Side-chain substitutions in an antibody against a TfoX-like protein

The starting design was an antibody Fv that met its target, a TfoX-like protein from Rhodospirillales, almost entirely through the heavy-chain loops. The structures and outcomes described here were all computed, and none was measured.

Target sequence: MSTPLGSLKNIGPATIRQLQEVGIADADALRSLGAVATYRRLKHAFPDQVTLTMAYALEGALLDCHWNRLPPERREYIRSTLRGA

Starting design: VH: QVQLVQSGAEVKKPGSSVKVSCRASGGTLNNLAFSWVRQAPGQGLEWMGGINEMFGETHYAQKFQGRVTITADASTSTAYMELSSLRSEDTAVYYCARKGFVDDEESGLVLLLLLYWGQGTLVTVSS VL: AIRMTQSPSSVSASVGDRVTITCRASQSIGTALAWYQQKPGKAPKLLIYSASKLQSGVPSRFSGSGSGTDFTLTISSLQPEDFATYYCQQLYTEESTFGPGTKVDIK

In silico complex, binder last:
Amino acid sequence: MSTPLGSLKNIGPATIRQLQEVGIADADALRSLGAVATYRRLKHAFPDQVTLTMAYALEGALLDCHWNRLPPERREYIRSTLRGA
Amino acid sequence: QVQLVQSGAEVKKPGSSVKVSCRASGGTLNNLAFSWVRQAPGQGLEWMGGINEMFGETHYAQKFQGRVTITADASTSTAYMELSSLRSEDTAVYYCARKGFVDDEESGLVLLLLLYWGQGTLVTVSS
Amino acid sequence: AIRMTQSPSSVSASVGDRVTITCRASQSIGTALAWYQQKPGKAPKLLIYSASKLQSGVPSRFSGSGSGTDFTLTISSLQPEDFATYYCQQLYTEESTFGPGTKVDIK
């Protein structure tokens, strides 16, 4: 049985709808793709609605951590990875 | 530029409820991260609660727990605050404010700042 | 909830004076502190975030300092438009409490 997206921290109903539209239906799919790659799909599909805090939210969901308390080194990793794209 | 427009002033009787709306326009609004702050006449600012609809987060000040309900509608970029069981002490200007965020390395947090404020809604509770 | 106190509750000052306002948190909040200015009949305006960082468009005569539990807002040379009430707000917890305010009046 797949773990539903709604069971994850930081993932509300609007984000669930966006994730489903980009092919991420459950927590296993999110974990397999990873936060940065998932963020990139969301930003491409919803450029006016998706900001950097979504990347923090996705990473926190995978780490069972509230997005605004994500460790500073993880936030810097995300920012540097997105700049290197 | 982000703009917040609140519903108009209300006069209420004790024991009733009030629902104030706050519509956001301009800028990027995908977080739907709002706070509600009130100010009684001649008094200071009092944080009531906040919501982030994208992340499924709603928080209330303990003082208002059980009397306040904060909701948002992503399709209309509108937040709502409903306060029940009104008393004369609830007479105040009610502000909505949109949160911005900043990384703060020393606290280890992403701070949620009240960057943009609505014009305020006066709610008067009298018999 | 984290309690915030401010002192003084009010201050009378002249244009050109240096004004110092303090804010104290009931527990350590690191640098998770903001300062707001409010004029009568208006919504508050953000001045300082992260205890010491100046918000865009705020004059450089405003500065903030401190960390942990003790914080200071300083106006280096008071101007006529600076007569207002100033509030600190802790941003460390979800219940982001305000201080009671400090009113800065014309002497």

Heavy- and light-chain residues carry the prefixes H: and L:, and target residues carry none. Numbering runs sequentially along each chain and follows no antibody convention.

CDR-H1 lay along Q49, T51 and T53. In CDR-H2, the H:M54 backbone hydrogen-bonded to G12 and T15, while H:F55 nestled among N10, T53, M54, A57 and W67. CDR-H3 covered Y56 and W67 and formed salt bridges from H:D103 to R75 and R79. The light chain contributed a backbone hydrogen bond between L:Y92 and R69. Each mutant was built from, and compared with, the best design so far, called the working design.

Mutant 1. H:E53L and H:V110A were introduced together. H:E53 had only grazed G12 and P13, whereas H:V110 lay against Y56, W67, N68 and R75 and shared a backbone hydrogen bond with N68. With these substitutions, predicted binding weakened sharply, and no reliable pose emerged. Alanine may have left the aromatic surface underfilled, though either change could have been responsible.

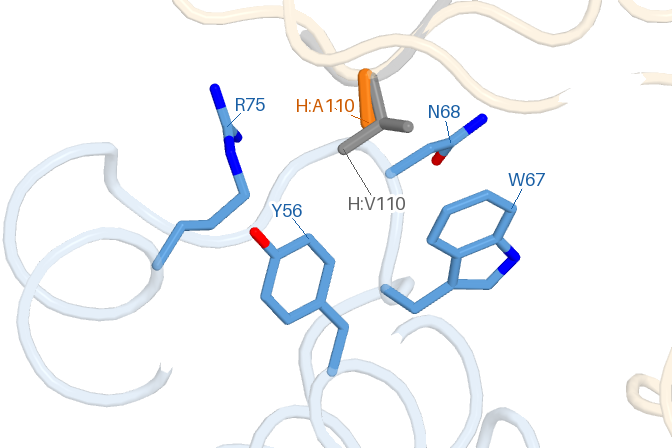
H:V110A beside Y56, W67, N68 and R75, with the old side chain gray, the new one orange and target residues blue. These views use one predicted model apiece and draw its polar contacts as dashes; the text goes by what most predictions agree on, which may be fewer bonds.

Mutant 2. H:F55L was paired with H:L109Y. The phenylalanine had filled the hollow beside W67, and H:L109 had rested on R69, its backbone bonded to R75. The mutant fell far below the working design in predicted binding and could not be placed with confidence. Loss of the ring at H:55 or added bulk at H:109 might have disturbed the fit.

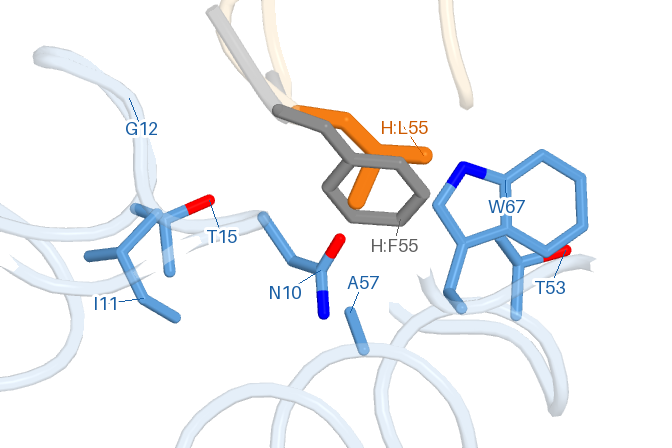
H:F55L with N10, T53, A57 and W67.

Mutant 3. H:L109R replaced the same leucine beside R69, and H:L115D changed a CDR-H3 residue with no steady target contact. The pair appeared to improve predicted binding and entered the working design. H:E57 gained a hydrogen bond to H66 and H:M54 settled against T15, while H:V110 kept a bond to N68 but no longer packed against it or R75. H:D115 made no steady contact and H:R109 sat near the like charge of R69, so any benefit was probably indirect, perhaps through loop shape.

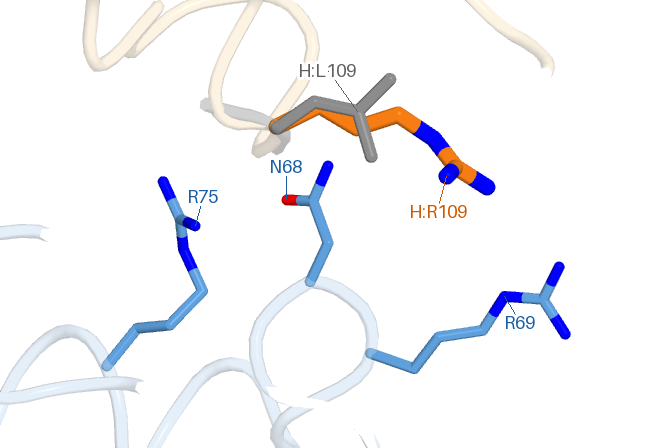
H:L109R near N68, R69 and R75, with the old binder laid onto the new pose.

Mutant 4. H:E53F and H:M54T altered neighbors in CDR-H2. H:E53 had shared a backbone hydrogen bond with A14, and H:M54 had lain over A14 and T15, its backbone bonded to G12 and T15. With this pair, predicted binding dropped steeply, leaving no dependable pose. A bulky ring next to a β-branched residue may have distorted a turn that bound largely through its main chain.

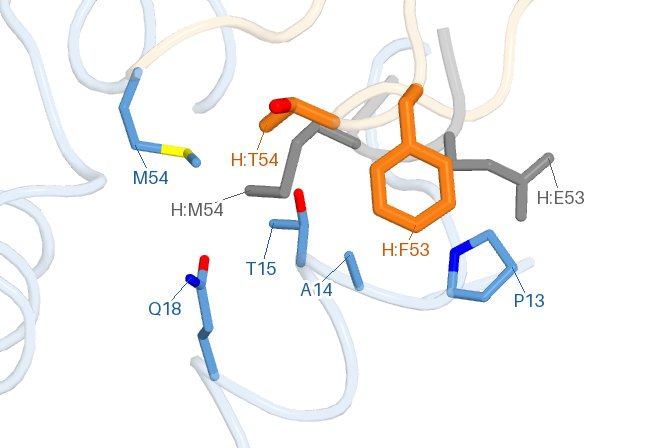
H:E53F and H:M54T with P13, A14, T15 and Q18.

Mutant 5. H:T28S shortened a CDR-H1 residue touching Q49, and H:V110I lengthened the valine on Y56 and W67. The mutant underperformed the working design in predicted binding. H:S28 now touched D48 and H:I110 kept the valine's contacts, but H:D103 lost its salt bridge to R75. The extra methyl group may have nudged CDR-H3, although the serine could not be excluded as the cause.

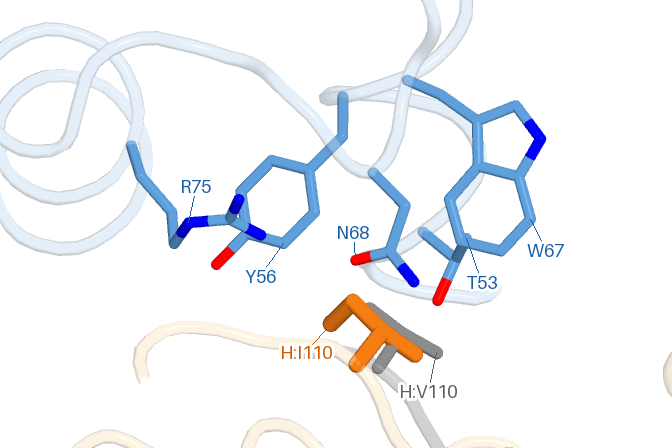
H:V110I with Y56, W67, N68 and R75.

Mutant 6. H:G56S added a side chain where the CDR-H2 turn skimmed G12. The substitution appeared to impair predicted binding. Serine merely brushed G12 and P13, which explained little. Glycine permits backbone angles that other residues resist, and the turn may have relied on them.

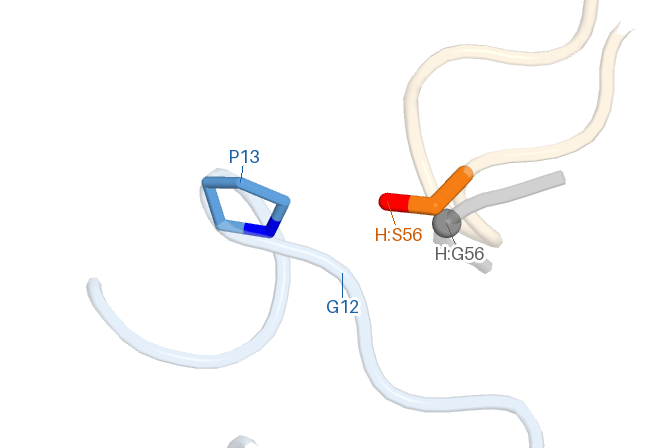
H:G56S beside G12 and P13.

Mutant 7. H:F55L was tested alone, replacing the ring that touched T53, M54, A57 and W67. With leucine there, predicted binding weakened. Only the contact with W67 remained. Hydrophobicity by itself seemed insufficient, since the smaller, branched side chain no longer reached the helix bearing T53, M54 and A57.

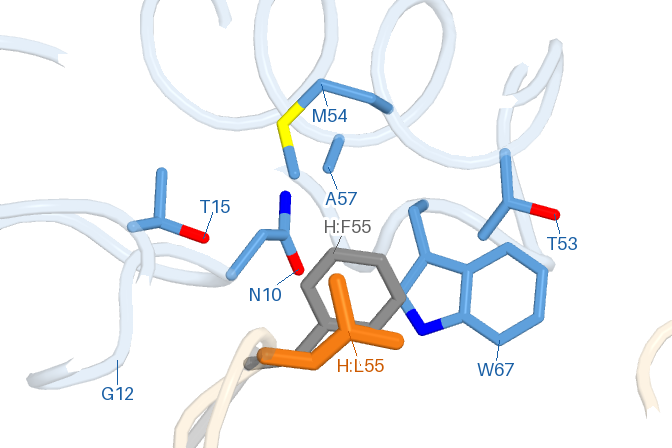
H:F55L with T53, M54, A57 and W67.

Mutant 8. H:F55R changed the same ring, and H:E57D shortened the glutamate hydrogen-bonded to H66 and W67. In predicted binding, the mutant ranked far below the working design. Arginine reached N10, A57 and W67 but missed T53 and M54, aspartate scarcely met W67, and CDR-H3 contacts rearranged. A charge probably suited the largely nonpolar hollow poorly, and aspartate seemed too short for the glutamate's bonds.

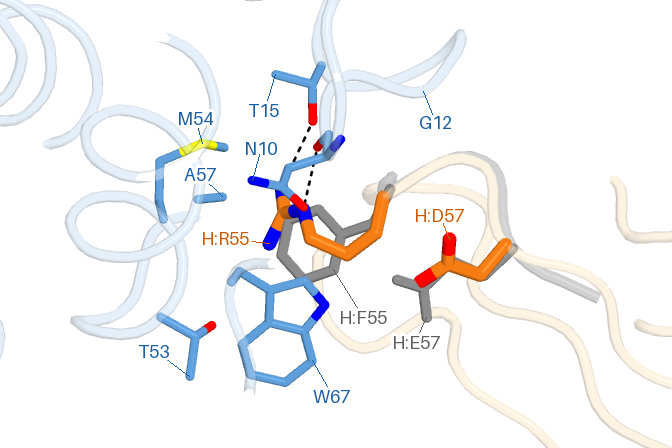
H:F55R and H:E57D with N10, T53, M54, A57 and W67.

Mutant 9. H:R109E reversed the charge lying close to R69. The reversal appeared to impair predicted binding. Glutamate found no steady partner, H:F101 left T53, and H:D103 lost hold of Y56. Opposite charges thus did not guarantee a salt bridge, and this position may have mattered more for how it set the rest of CDR-H3.

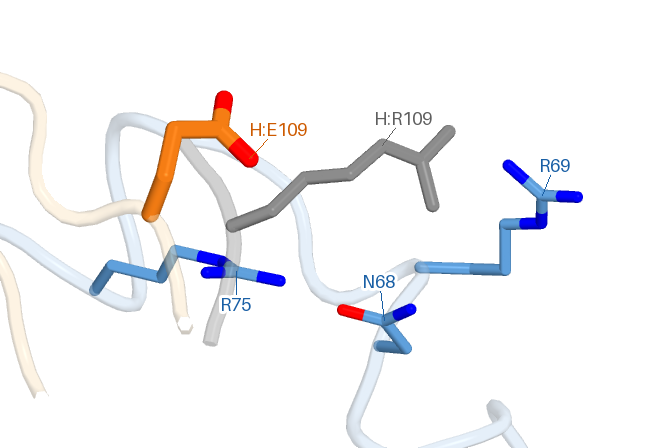
H:R109E near N68, R69 and R75.

Mutant 10. H:G56N replaced the glycine near G12, and H:E57V replaced the glutamate bonded to H66 and W67. With both in place, predicted binding fell heavily, and the model gave no trustworthy pose. Valine has no side-chain hydrogen-bonding group, and asparagine may have crowded the turn, but their effects could not be separated.

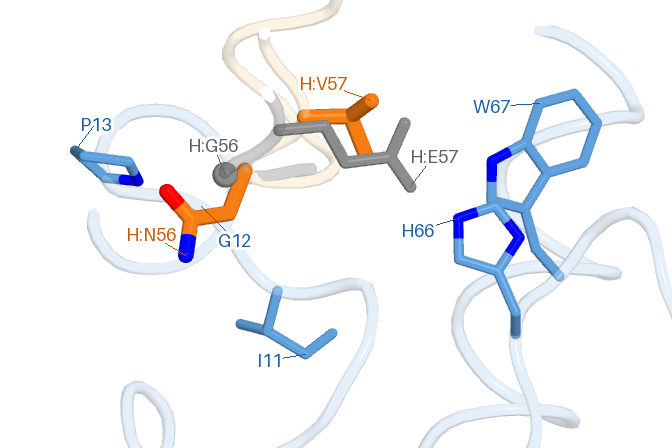
H:G56N and H:E57V with G12, P13, H66 and W67.

Mutant 11. H:N52I changed a CDR-H2 asparagine that had no steady contact with the target. The mutant outperformed the working design in predicted binding and took its place. Isoleucine pressed against W67. A nonpolar side chain here probably buried more of the indole ring, extending the patch formed by H:F55, H:V110 and H:L112.

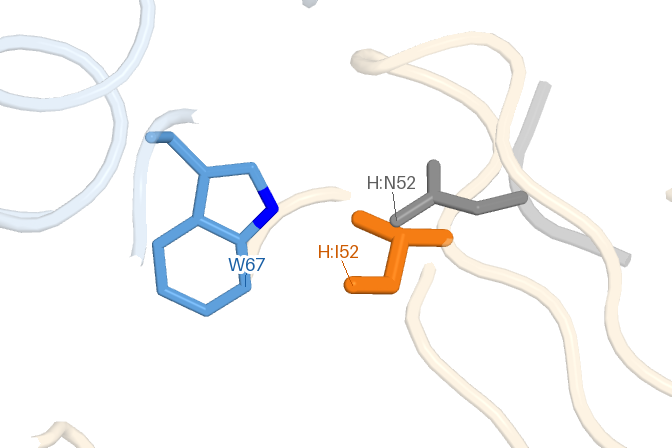
H:N52I beside W67.

Mutant 12. H:L112E put an acid in place of a CDR-H3 leucine resting on W67. It appeared to have essentially no effect on predicted binding and was not retained. Glutamate touched W67 and N68 only lightly. The position may have lain at the rim of the patch, where a charge could stay solvated.

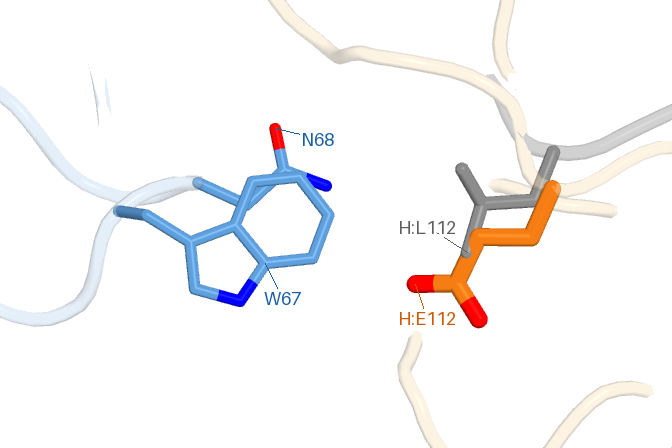
H:L112E with W67 and N68.

Mutant 13. H:I52R replaced the isoleucine on W67, and H:E57F replaced the glutamate that lay against H66 and bonded to H66 and W67. With these changes, predicted binding weakened greatly, and no convincing pose was found. Putting a charge at a nonpolar contact and a ring at a polar one plausibly mismatched both sites.

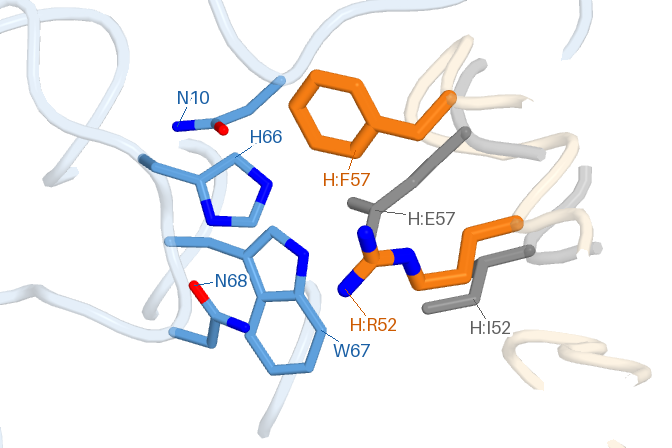
H:I52R and H:E57F with H66, W67 and N68.

Mutant 14. H:L112E, again replacing the leucine on W67, was combined with L:A32S at a CDR-L1 position lacking steady target contact. The mutant surpassed the working design in predicted binding, and both substitutions were kept. H:E112 lay against W67, while L:S32 made no steady contact. Because H:L112E alone had been neutral, the gain seemed to require the serine, perhaps as support for CDR-H3. The contacts did not reveal how.

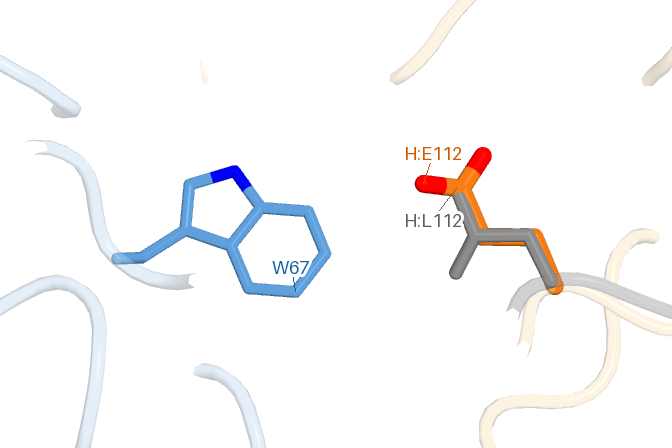
H:L112E beside W67.

Mutant 15. H:D103T and H:E105M removed acids from CDR-H3. H:D103 had hydrogen-bonded to Y56 and formed salt bridges with R75 and R79, while H:E105 had only grazed R79. The pair appeared to impair predicted binding severely. Threonine lay against L52 instead, and CDR-H1 lost its hydrogen bonds to D48, Q49 and T51. New backbone bonds from H:M105 to R79 and H:G108 to Y56 apparently could not compensate.

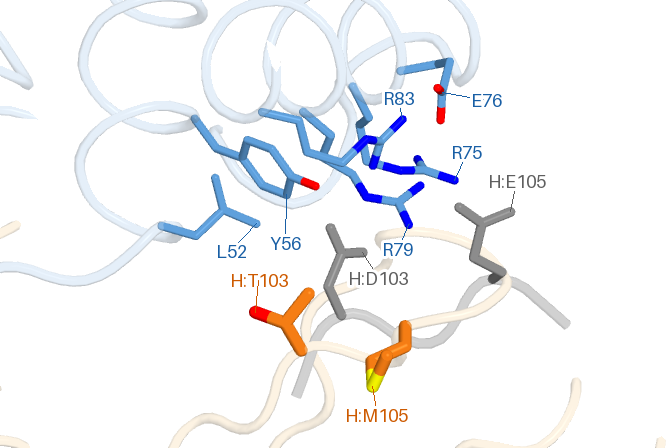
H:D103T and H:E105M with L52, Y56, R75 and R79.

Mutant 16. H:D103S alone replaced the aspartate held by Y56, R75 and R79. With serine there, predicted binding weakened drastically. The new side chain barely reached L52, and although similar backbone bonds formed to R79 and Y56, the same CDR-H1 bonds disappeared. Neither hydroxyl side chain had stood in for the carboxylate, suggesting that its charge helped hold the whole Fv in register.

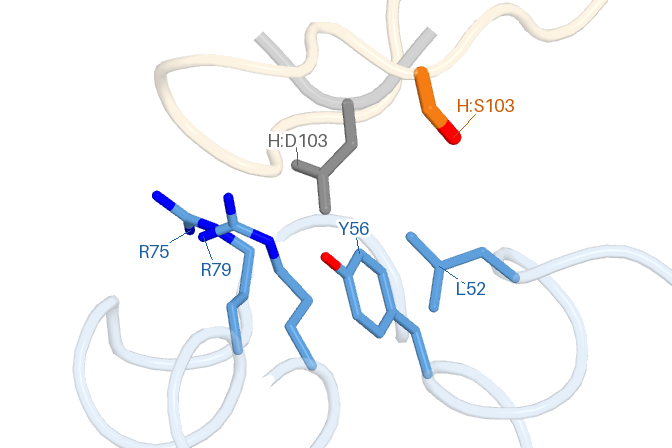
H:D103S with L52, Y56, R75 and R79.

Mutant 17. H:N30V changed a CDR-H1 residue that skimmed Q49 and T51, and H:F55W enlarged the ring among N10, T53, M54, A57 and W67. The mutant trailed the working design by far in predicted binding. Valine rested on T51 and tryptophan kept the ring's partners, but the CDR-H1 bonds to D48, Q49 and T51 were lost. Valine may have reshaped that loop, or the larger ring may have tilted the Fv.

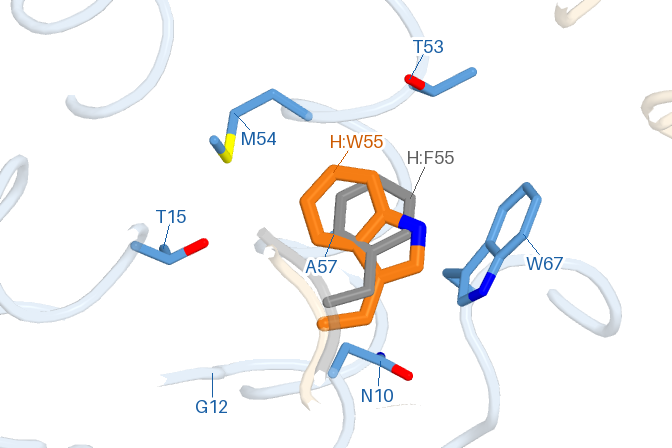
H:F55W with N10, T53, M54, A57 and W67.

Mutant 14 was the best design overall, carrying H:N52I, H:L109R, H:L112E, H:L115D and L:A32S. Its predicted binding was far better than that of the starting design, and its interface was modeled with confidence.

Final design: VH: QVQLVQSGAEVKKPGSSVKVSCRASGGTLNNLAFSWVRQAPGQGLEWMGGIIEMFGETHYAQKFQGRVTITADASTSTAYMELSSLRSEDTAVYYCARKGFVDDEESGRVLELLDYWGQGTLVTVSS VL: AIRMTQSPSSVSASVGDRVTITCRASQSIGTSLAWYQQKPGKAPKLLIYSASKLQSGVPSRFSGSGSGTDFTLTISSLQPEDFATYYCQQLYTEESTFGPGTKVDIK

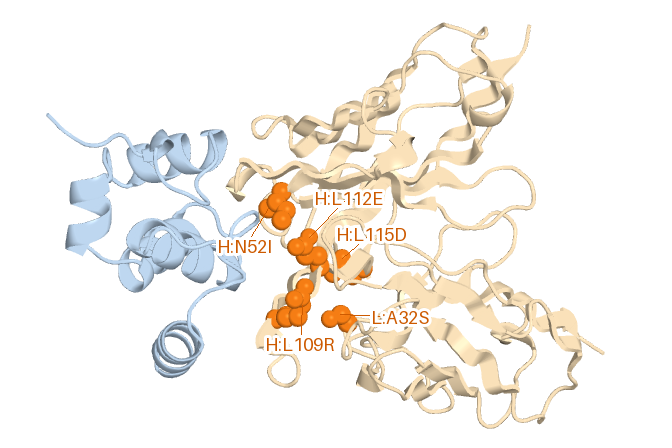
The whole final complex, with the target pale blue, the binder pale orange and the side chains that differ from the start as orange spheres.

The predictions favored a binder that surrounded W67 with nonpolar side chains: isoleucine at H:52, phenylalanine at H:55 and H:101, and valine at H:110, with glutamate tolerated at H:112. Around this core, they favored aspartate at H:103 for Y56, R75 and R79, and glutamate at H:57 for H66 and W67. The preferred pose also kept the H:M54 backbone against G12 and T15, glycine at H:56, and hydrogen bonds from H:L29 and H:N31 to the D48–T51 loop. Arginine at H:109, aspartate at H:115 and serine at L:32 accompanied predicted gains without forming evident bonds to the target.

The clearest changes to avoid, on these predictions, were removing the charge at H:103, shrinking H:F55, adding a side chain at H:56 and placing an acid at H:109 merely because R69 was near. Replacing H:E53, H:M54, H:E57 or H:V110 was also disfavored, though only ever alongside other substitutions.